The target is an HTH luxR-type domain-containing protein from Nocardioidaceae.

Target sequence: MVDSGRTPAAAGGWDPSADDVRILQLLSEGHTTDVIARRVGLSERTVRRRLRTIADEIGVDSTIEAVVYAVRARLI

Starting minibinder sequence: SEDEELLAFLIRLKNRFKAAFKKKMAAFPKGKKEKEKKFGKLEKKINKLAAKAMKKGRLSEKTFNQFLDVLKKIYPMIF

Folding the sequences together gives this model.
Amino acid sequence: MVDSGRTPAAAGGWDPSADDVRILQLLSEGHTTDVIARRVGLSERTVRRRLRTIADEIGVDSTIEAVVYAVRARLI
Amino acid sequence: SEDEELLAFLIRLKNRFKAAFKKKMAAFPKGKKEKEKKFGKLEKKINKLAAKAMKKGRLSEKTFNQFLDVLKKIYPMIF
């Protein structure tokens, strides 16, 4: 799951899954991870893992930065 | 402008996090007084950053990063 060999890319280098986009969208709306998990049909642990993976792939160290990146890239 | 849209988004996100924090403190009140004090200090800092950006008519990278740093401290208090 984690690929440390990938460099963080500008908006065009990261290709999120539909689930990842939906998770980031719901988080940007202020929903907690347990609510997000129920809405996307995943466990809360899986949602937290997906958020960590997203941050790593973008090259940021926080979920907040990942959400803001996605907004600026117009992915959400 | 792009700066105005991003600032509005950041303020809206902070307000949604405030609502989520209030819900959490109502449901799980252990340590509520201490956590509300911490949240209040962080919110004051965001409000000052937002006012600075509005007065300047732009969102500098420095102010933007300070905004993100505060949101990063708020996030684990809620999620």

All structures and outcomes here were computed rather than measured, so every statement about binding is a prediction.

## Design 1: L6S+K72Y

In the starting binder, the first parent, Leu6 on helix 1 grazed target Val68 and Arg72. Lys72 on helix 3 formed salt bridges with target Asp61 and Glu65 and touched Ser62. The modelled interface after L6S+K72Y was plausibly far less stable. No reliable pose emerged, and neither mutation could be blamed alone.

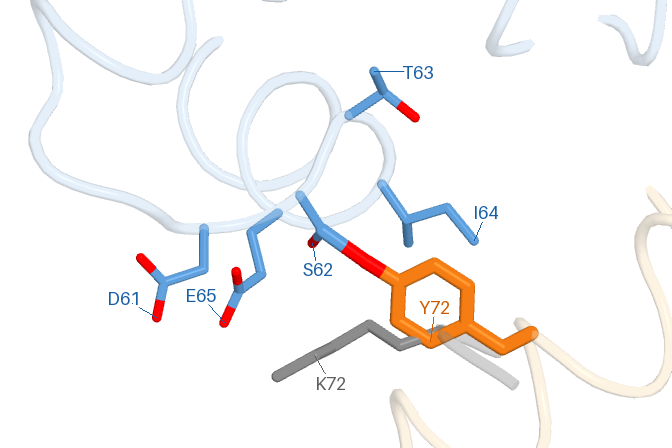
K72Y, with the old side chain gray, the new one orange, and target Asp61, Ser62, Thr63, Ile64 and Glu65 blue. In every panel, a dashed line is a polar contact in that particular model; the text follows the consensus of the predictions, so the two can differ.

## Design 2: F64W

Binder Phe64, on helix 3, rested against target Val68 and Arg72. Once F64W was introduced, the predicted interaction weakened. The variant could not be placed with confidence; the larger indole ring may have been hard to accommodate.

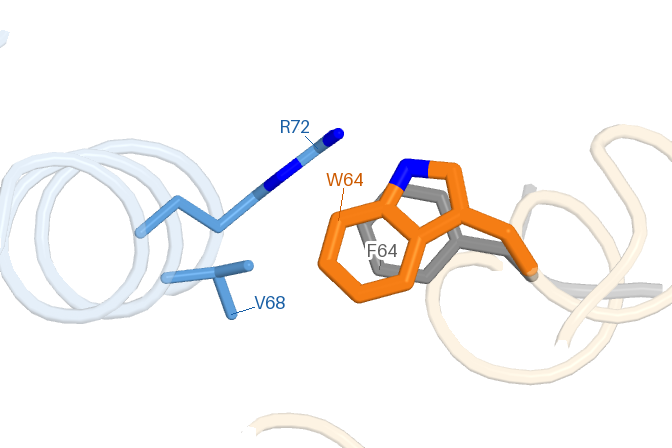
F64W beside target Val68 and Arg72.

## Design 3: Y75F

Binder Tyr75, on helix 3, lay against target Leu27, Thr63 and Ile64. The predicted binding outcome for Y75F, compared with the parent, was a wash. Phenylalanine kept the same contacts, suggesting that the ring mattered more than the hydroxyl. Tyr75 was retained.

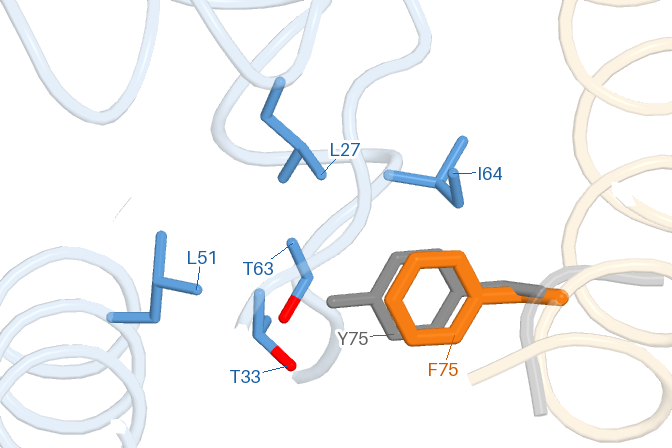
Y75F among target Leu27, Thr33, Leu51, Thr63 and Ile64.

## Design 4: L13M

Binder Leu13, on helix 1, touched target Ser28. The L13M variant was predicted to be a far stronger binder and became the parent. Met13 also touched Ser28, while binder Phe17 gained contact with target Leu27 and Ser28, and binder Glu2 formed a salt bridge with target Arg74. Hydrogen bonds from binder Arg16 and Phe79 were lost. Flexible, unbranched methionine may have let helix 1 settle more snugly.

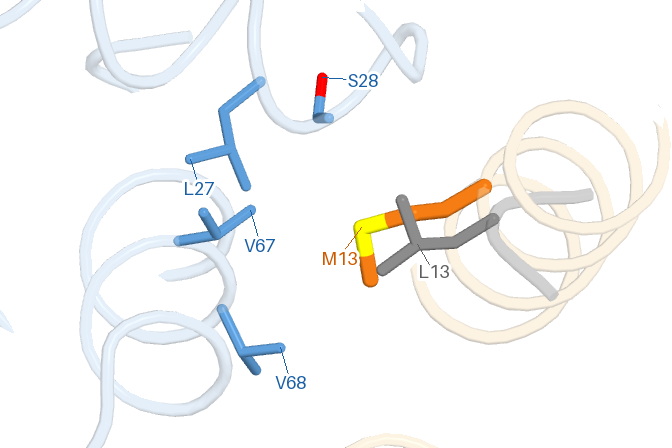
L13M near target Leu27, Ser28, Val67 and Val68.

## Design 5: L10H+K72H

Binder Leu10, on helix 1, only brushed target Val68, while Lys72 contacted target Ser62 and Ile64 and paired with Glu65. The L10H+K72H variant was predicted to bind far less strongly than the parent. Its pose was uncertain. A polar ring near a hydrophobic surface or the loss of lysine's charge could have contributed, but these effects were not separated.

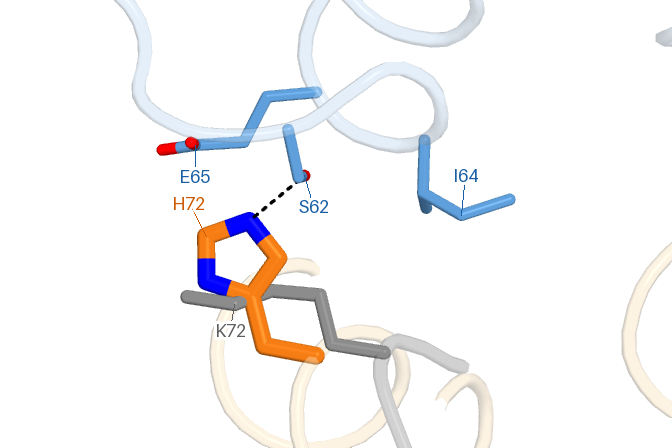
K72H beside target Ser62, Ile64 and Glu65.

## Design 6: E2R+Y75R

Binder Glu2, on helix 1, paired with target Arg74, and Tyr75 covered target Leu27, Thr63 and Ile64. The predicted grip of the E2R+Y75R variant loosened greatly, and no dependable pose was found. Repulsion from target Arg74 and a charge placed against a largely nonpolar patch were both possible causes.

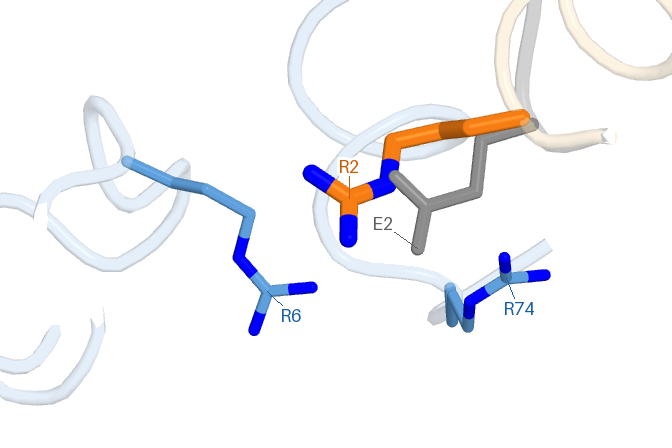
E2R, with the variant laid onto the parent's pose, near target Arg6 and Arg74.

## Design 7: M13Y

The parent's Met13 sat against target Ser28. The modelled interface after M13Y was plausibly far less stable. Tyr13 reached target Ser28, Ile64 and Val67, but binder Phe17 lost target Leu27, Ser28 and Gly30. The rigid ring seemed to gain its contacts at its neighbour's expense.

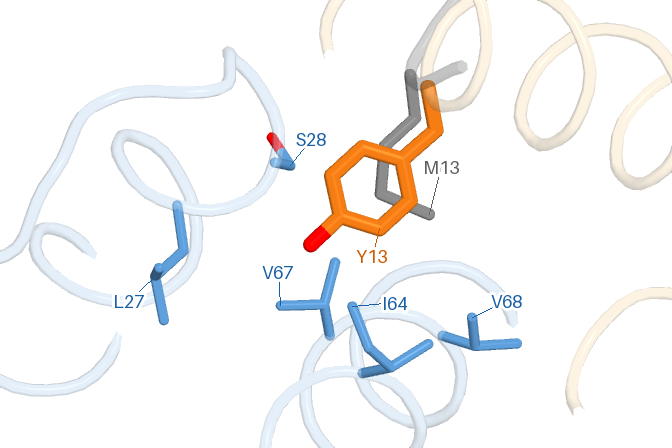
M13Y among target Leu27, Ser28, Ile64, Val67 and Val68.

## Design 8: L68I

Binder Leu68, on helix 3, leaned on target Val68. With L68I in place, the predicted interaction strengthened, and L13M+L68I became the parent. Ile68 met target Ile64 instead, and binder Lys72 stopped resting against target Glu65. Moving the side chain's branch point may have improved the fit to this hydrophobic surface.

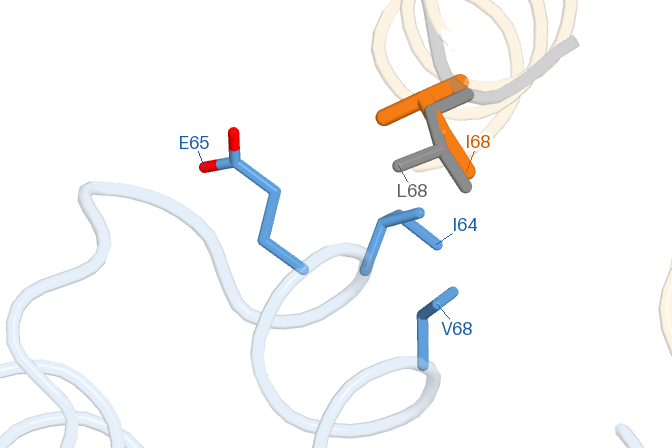
L68I beside target Ile64, Glu65 and Val68.

## Design 9: F79S

Phe79, in the binder's terminal loop, touched target Leu27, Gly30 and Thr32. Against the parent, F79S brought neither gain nor loss in predicted binding and was not kept. Ser79 made no lasting contact, and binder Ile68 moved from target Ile64 to Val68. The terminal ring apparently contributed little.

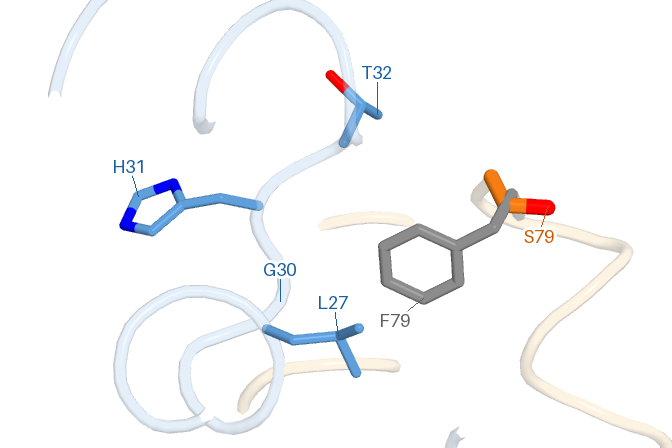
F79S near target Leu27, Gly30, His31 and Thr32.

## Design 10: L71I

Binder Leu71, on helix 3, pressed against target Ile64. The L71I variant was a far weaker predicted binder than the parent. Ile71 still touched Ile64, but binder Ile68 shifted to target Val68, Phe79 lost target Leu27, and Lys72 regained target Glu65. These small changes did not explain so large a loss, though branching next to the backbone may fit poorly here.

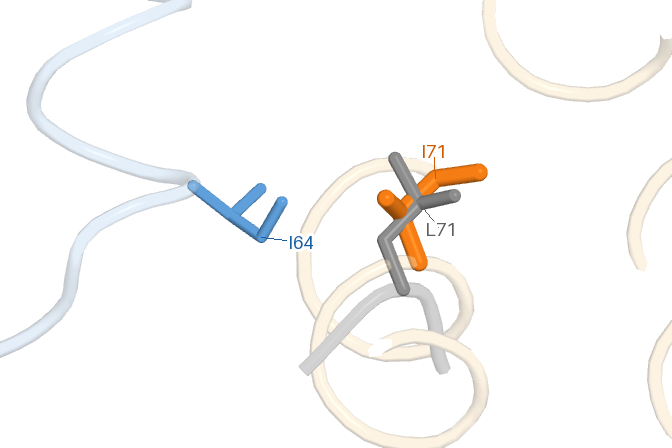
L71I beside target Ile64.

## Design 11: K72Q+Y75A

Binder Lys72 contacted target Ser62 and Ile64, and Tyr75 spanned target Leu27, Thr63 and Ile64. The K72Q+Y75A variant was expected to bind far less strongly than the parent. Gln72 kept lysine's contacts and added a hydrogen bond to Ser62, whereas Ala75 reached only Ile64. Losing the ring was the likelier cause, although it was not tested alone.

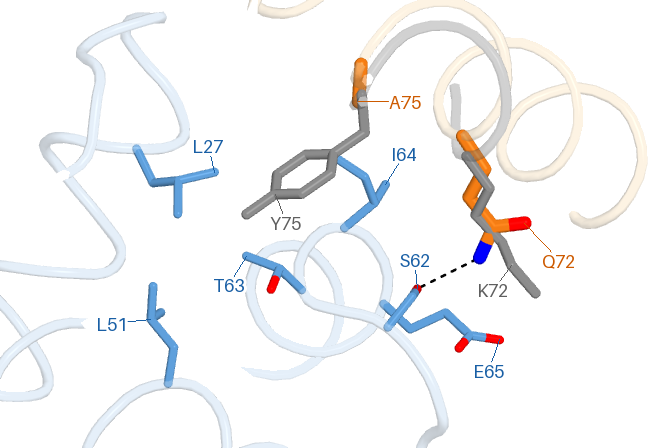
K72Q+Y75A among target Leu27, Leu51, Ser62, Thr63, Ile64 and Glu65.

## Design 12: F64W+F79T

Binder Phe64 touched target Val68, and Phe79 touched target Leu27, Gly30 and Thr32. The computed grip of the F64W+F79T variant loosened. Trp64 contacted target Val68 and Arg72, Thr79 had no steady partner, and binder Ile68 and Leu71 both lost target Ile64. Since F64W had also been unfavorable alone, its bulk may have displaced helix 3.

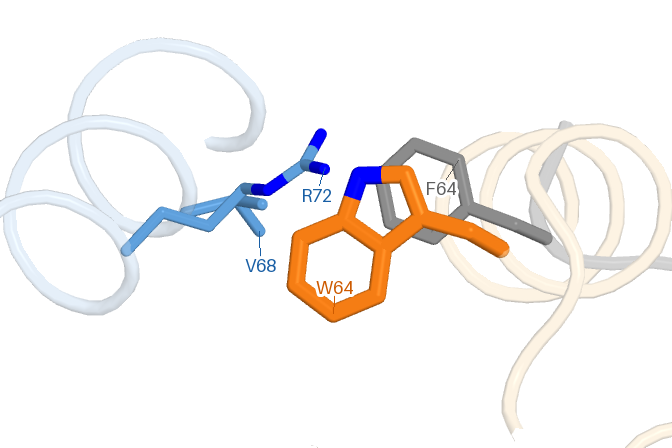
F64W next to target Val68 and Arg72.

## Design 13: R16N+F64L

Binder Arg16, on helix 1, lay along target Glu29, and Phe64 against target Val68. The modelled interface after R16N+F64L was plausibly more stable, and both mutations joined the parent. Asn16 kept the Glu29 contact and hydrogen-bonded to the backbone of target Ser28, while Leu64 still touched Val68. Binder Glu61 gained a salt bridge with target Arg72, and Leu6 reached target Val71, although Phe79 lost target Leu27 and Gly30. The smaller side chains may have allowed a closer approach, but neither could be credited alone.

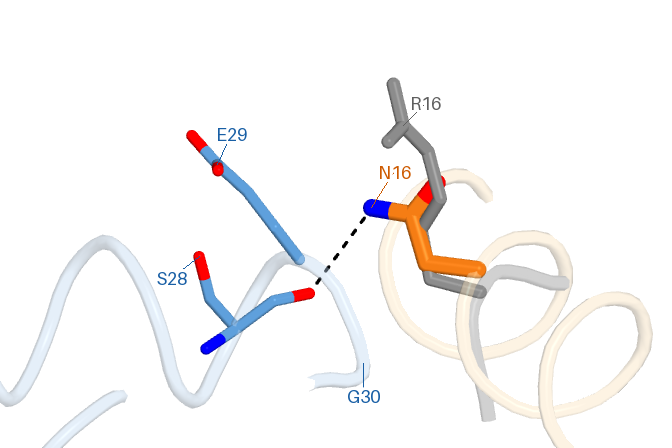
R16N beside target Ser28, Glu29 and Gly30.

## Design 14: E5N+L64D

Binder Glu5, on helix 1, formed a salt bridge with target Arg74, and Leu64 touched target Val68. Once E5N+L64D was introduced, the predicted interaction persisted about as before, and the parent stayed. Asn5 had no stable contact, while Asp64 replaced binder Glu61 as the partner of target Arg72, and binder Phe9 reached target Ile76. Gains and losses may have cancelled.

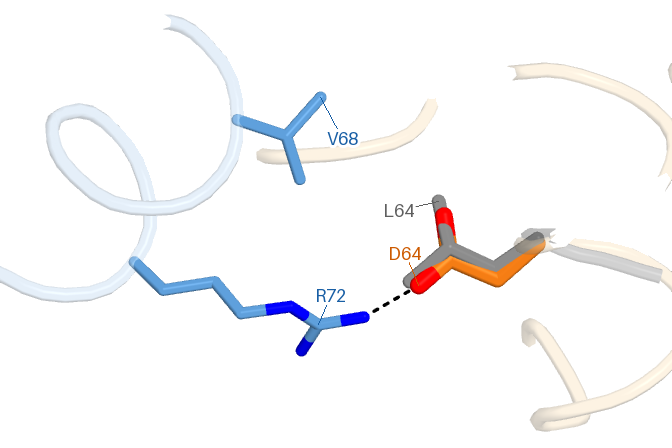
L64D beside target Val68 and Arg72.

## Design 15: M13S

Binder Met13 now contacted target Ser28 and Val67. The predicted binding outcome for M13S, relative to the parent, was a large loss. Ser13 made no steady contact and the binder shifted: its Glu2 switched from target Arg74 to Arg72, Phe9 lost target Val71, and Asn16 lost its hydrogen bond. Serine was probably too short and polar to hold helix 1 in position.

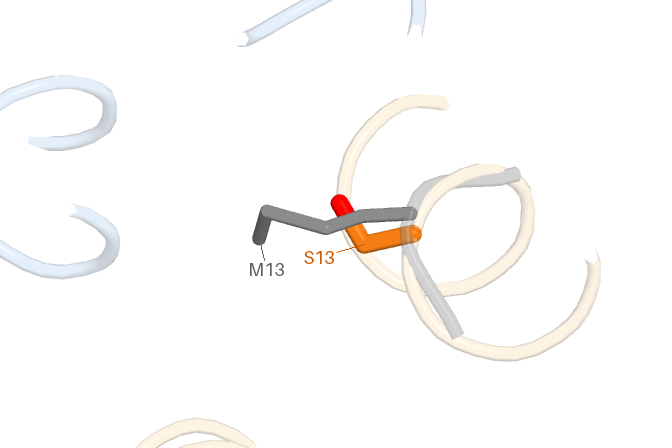
M13S, with the old binder laid onto the new pose and no target residue close enough to draw.

## Design 16: F79Y

In this parent, Phe79 rested on target Thr32 and Thr33. The F79Y variant was essentially no different in predicted binding and was not kept. Tyr79 touched Thr32 and hydrogen-bonded to the backbone of Thr33. At a loop end, such a bond may merely replace one to water.

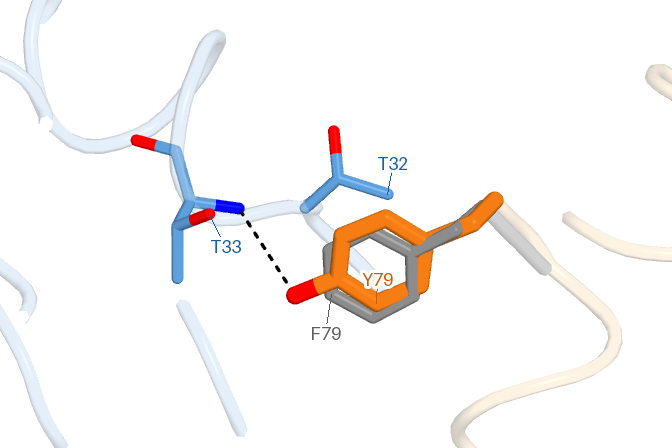
F79Y beside target Thr32 and Thr33.

## Design 17: I68T+K72A

Binder Ile68 touched target Val68, and Lys72 touched target Ser62 and Ile64. The I68T+K72A variant was predicted to bind about as strongly as the parent, which was retained. Thr68 contacted target Ile64, Glu65 and Val68, and Ala72 kept Ile64. Either lysine mattered little in this parent or threonine made up for its loss.

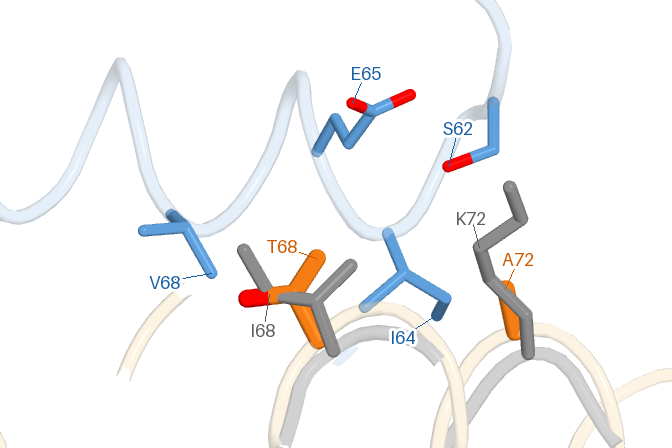
I68T+K72A near target Ser62, Ile64, Glu65 and Val68.

## Design 18: L71V

Binder Leu71 still lay against target Ile64. The predicted grip of the L71V variant loosened. Val71 kept that contact, and binder Phe17 and Phe79 gained others, but Met13 lost target Val67. Like isoleucine, valine branches next to the backbone, again suggesting that shape mattered at this position.

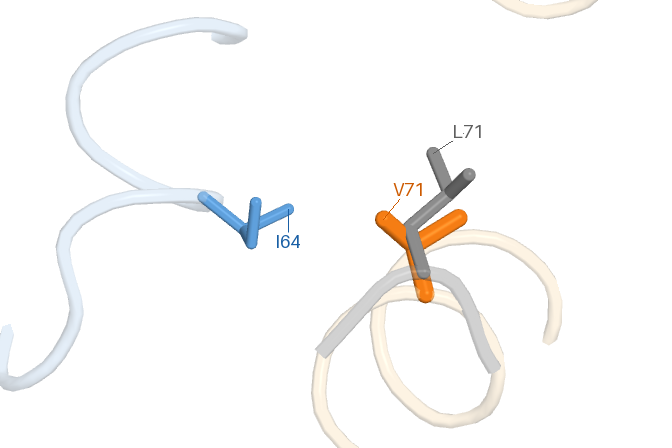
L71V beside target Ile64.

## What the predictions favored

The best design overall was design 13, which carried L13M+R16N+F64L+L68I and was predicted to bind far more strongly than the start, with a confidently modelled interface.

Final sequence: SEDEELLAFLIRMKNNFKAAFKKKMAAFPKGKKEKEKKFGKLEKKINKLAAKAMKKGRLSEKTLNQFIDVLKKIYPMIF

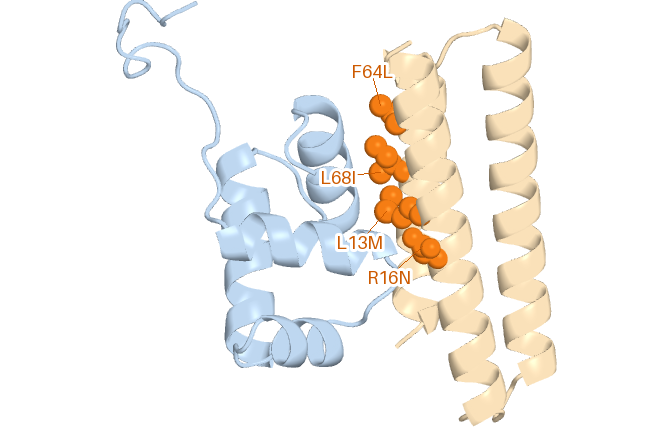
The whole final complex, with the target pale blue, the binder pale orange and side chains that differ from the start as orange spheres.

The predictions favored two binder helices fitted against target Leu27, Ser28, Ile64, Val67, Val68 and Val71. On helix 1, flanked by Phe9 and Phe17, position 13 did best with flexible, hydrophobic methionine; leucine, tyrosine and serine were all far poorer. On helix 3, the preferences were leucine at 71, isoleucine over leucine at 68, and apparently an aromatic ring at 75. Asn16 and Leu64 were favored as a pair.

At the edge, binder Glu2, Glu5 and Glu61 complemented target Arg74 and Arg72, though no single salt bridge was shown to be essential. Binder position 79 tolerated both serine and tyrosine, and position 72 accepted alanine alongside Thr68. The predictions argued against tryptophan at 64, beta-branched residues at 71 and, on the evidence of paired mutations only, small or charged residues at 75 and rings at 72.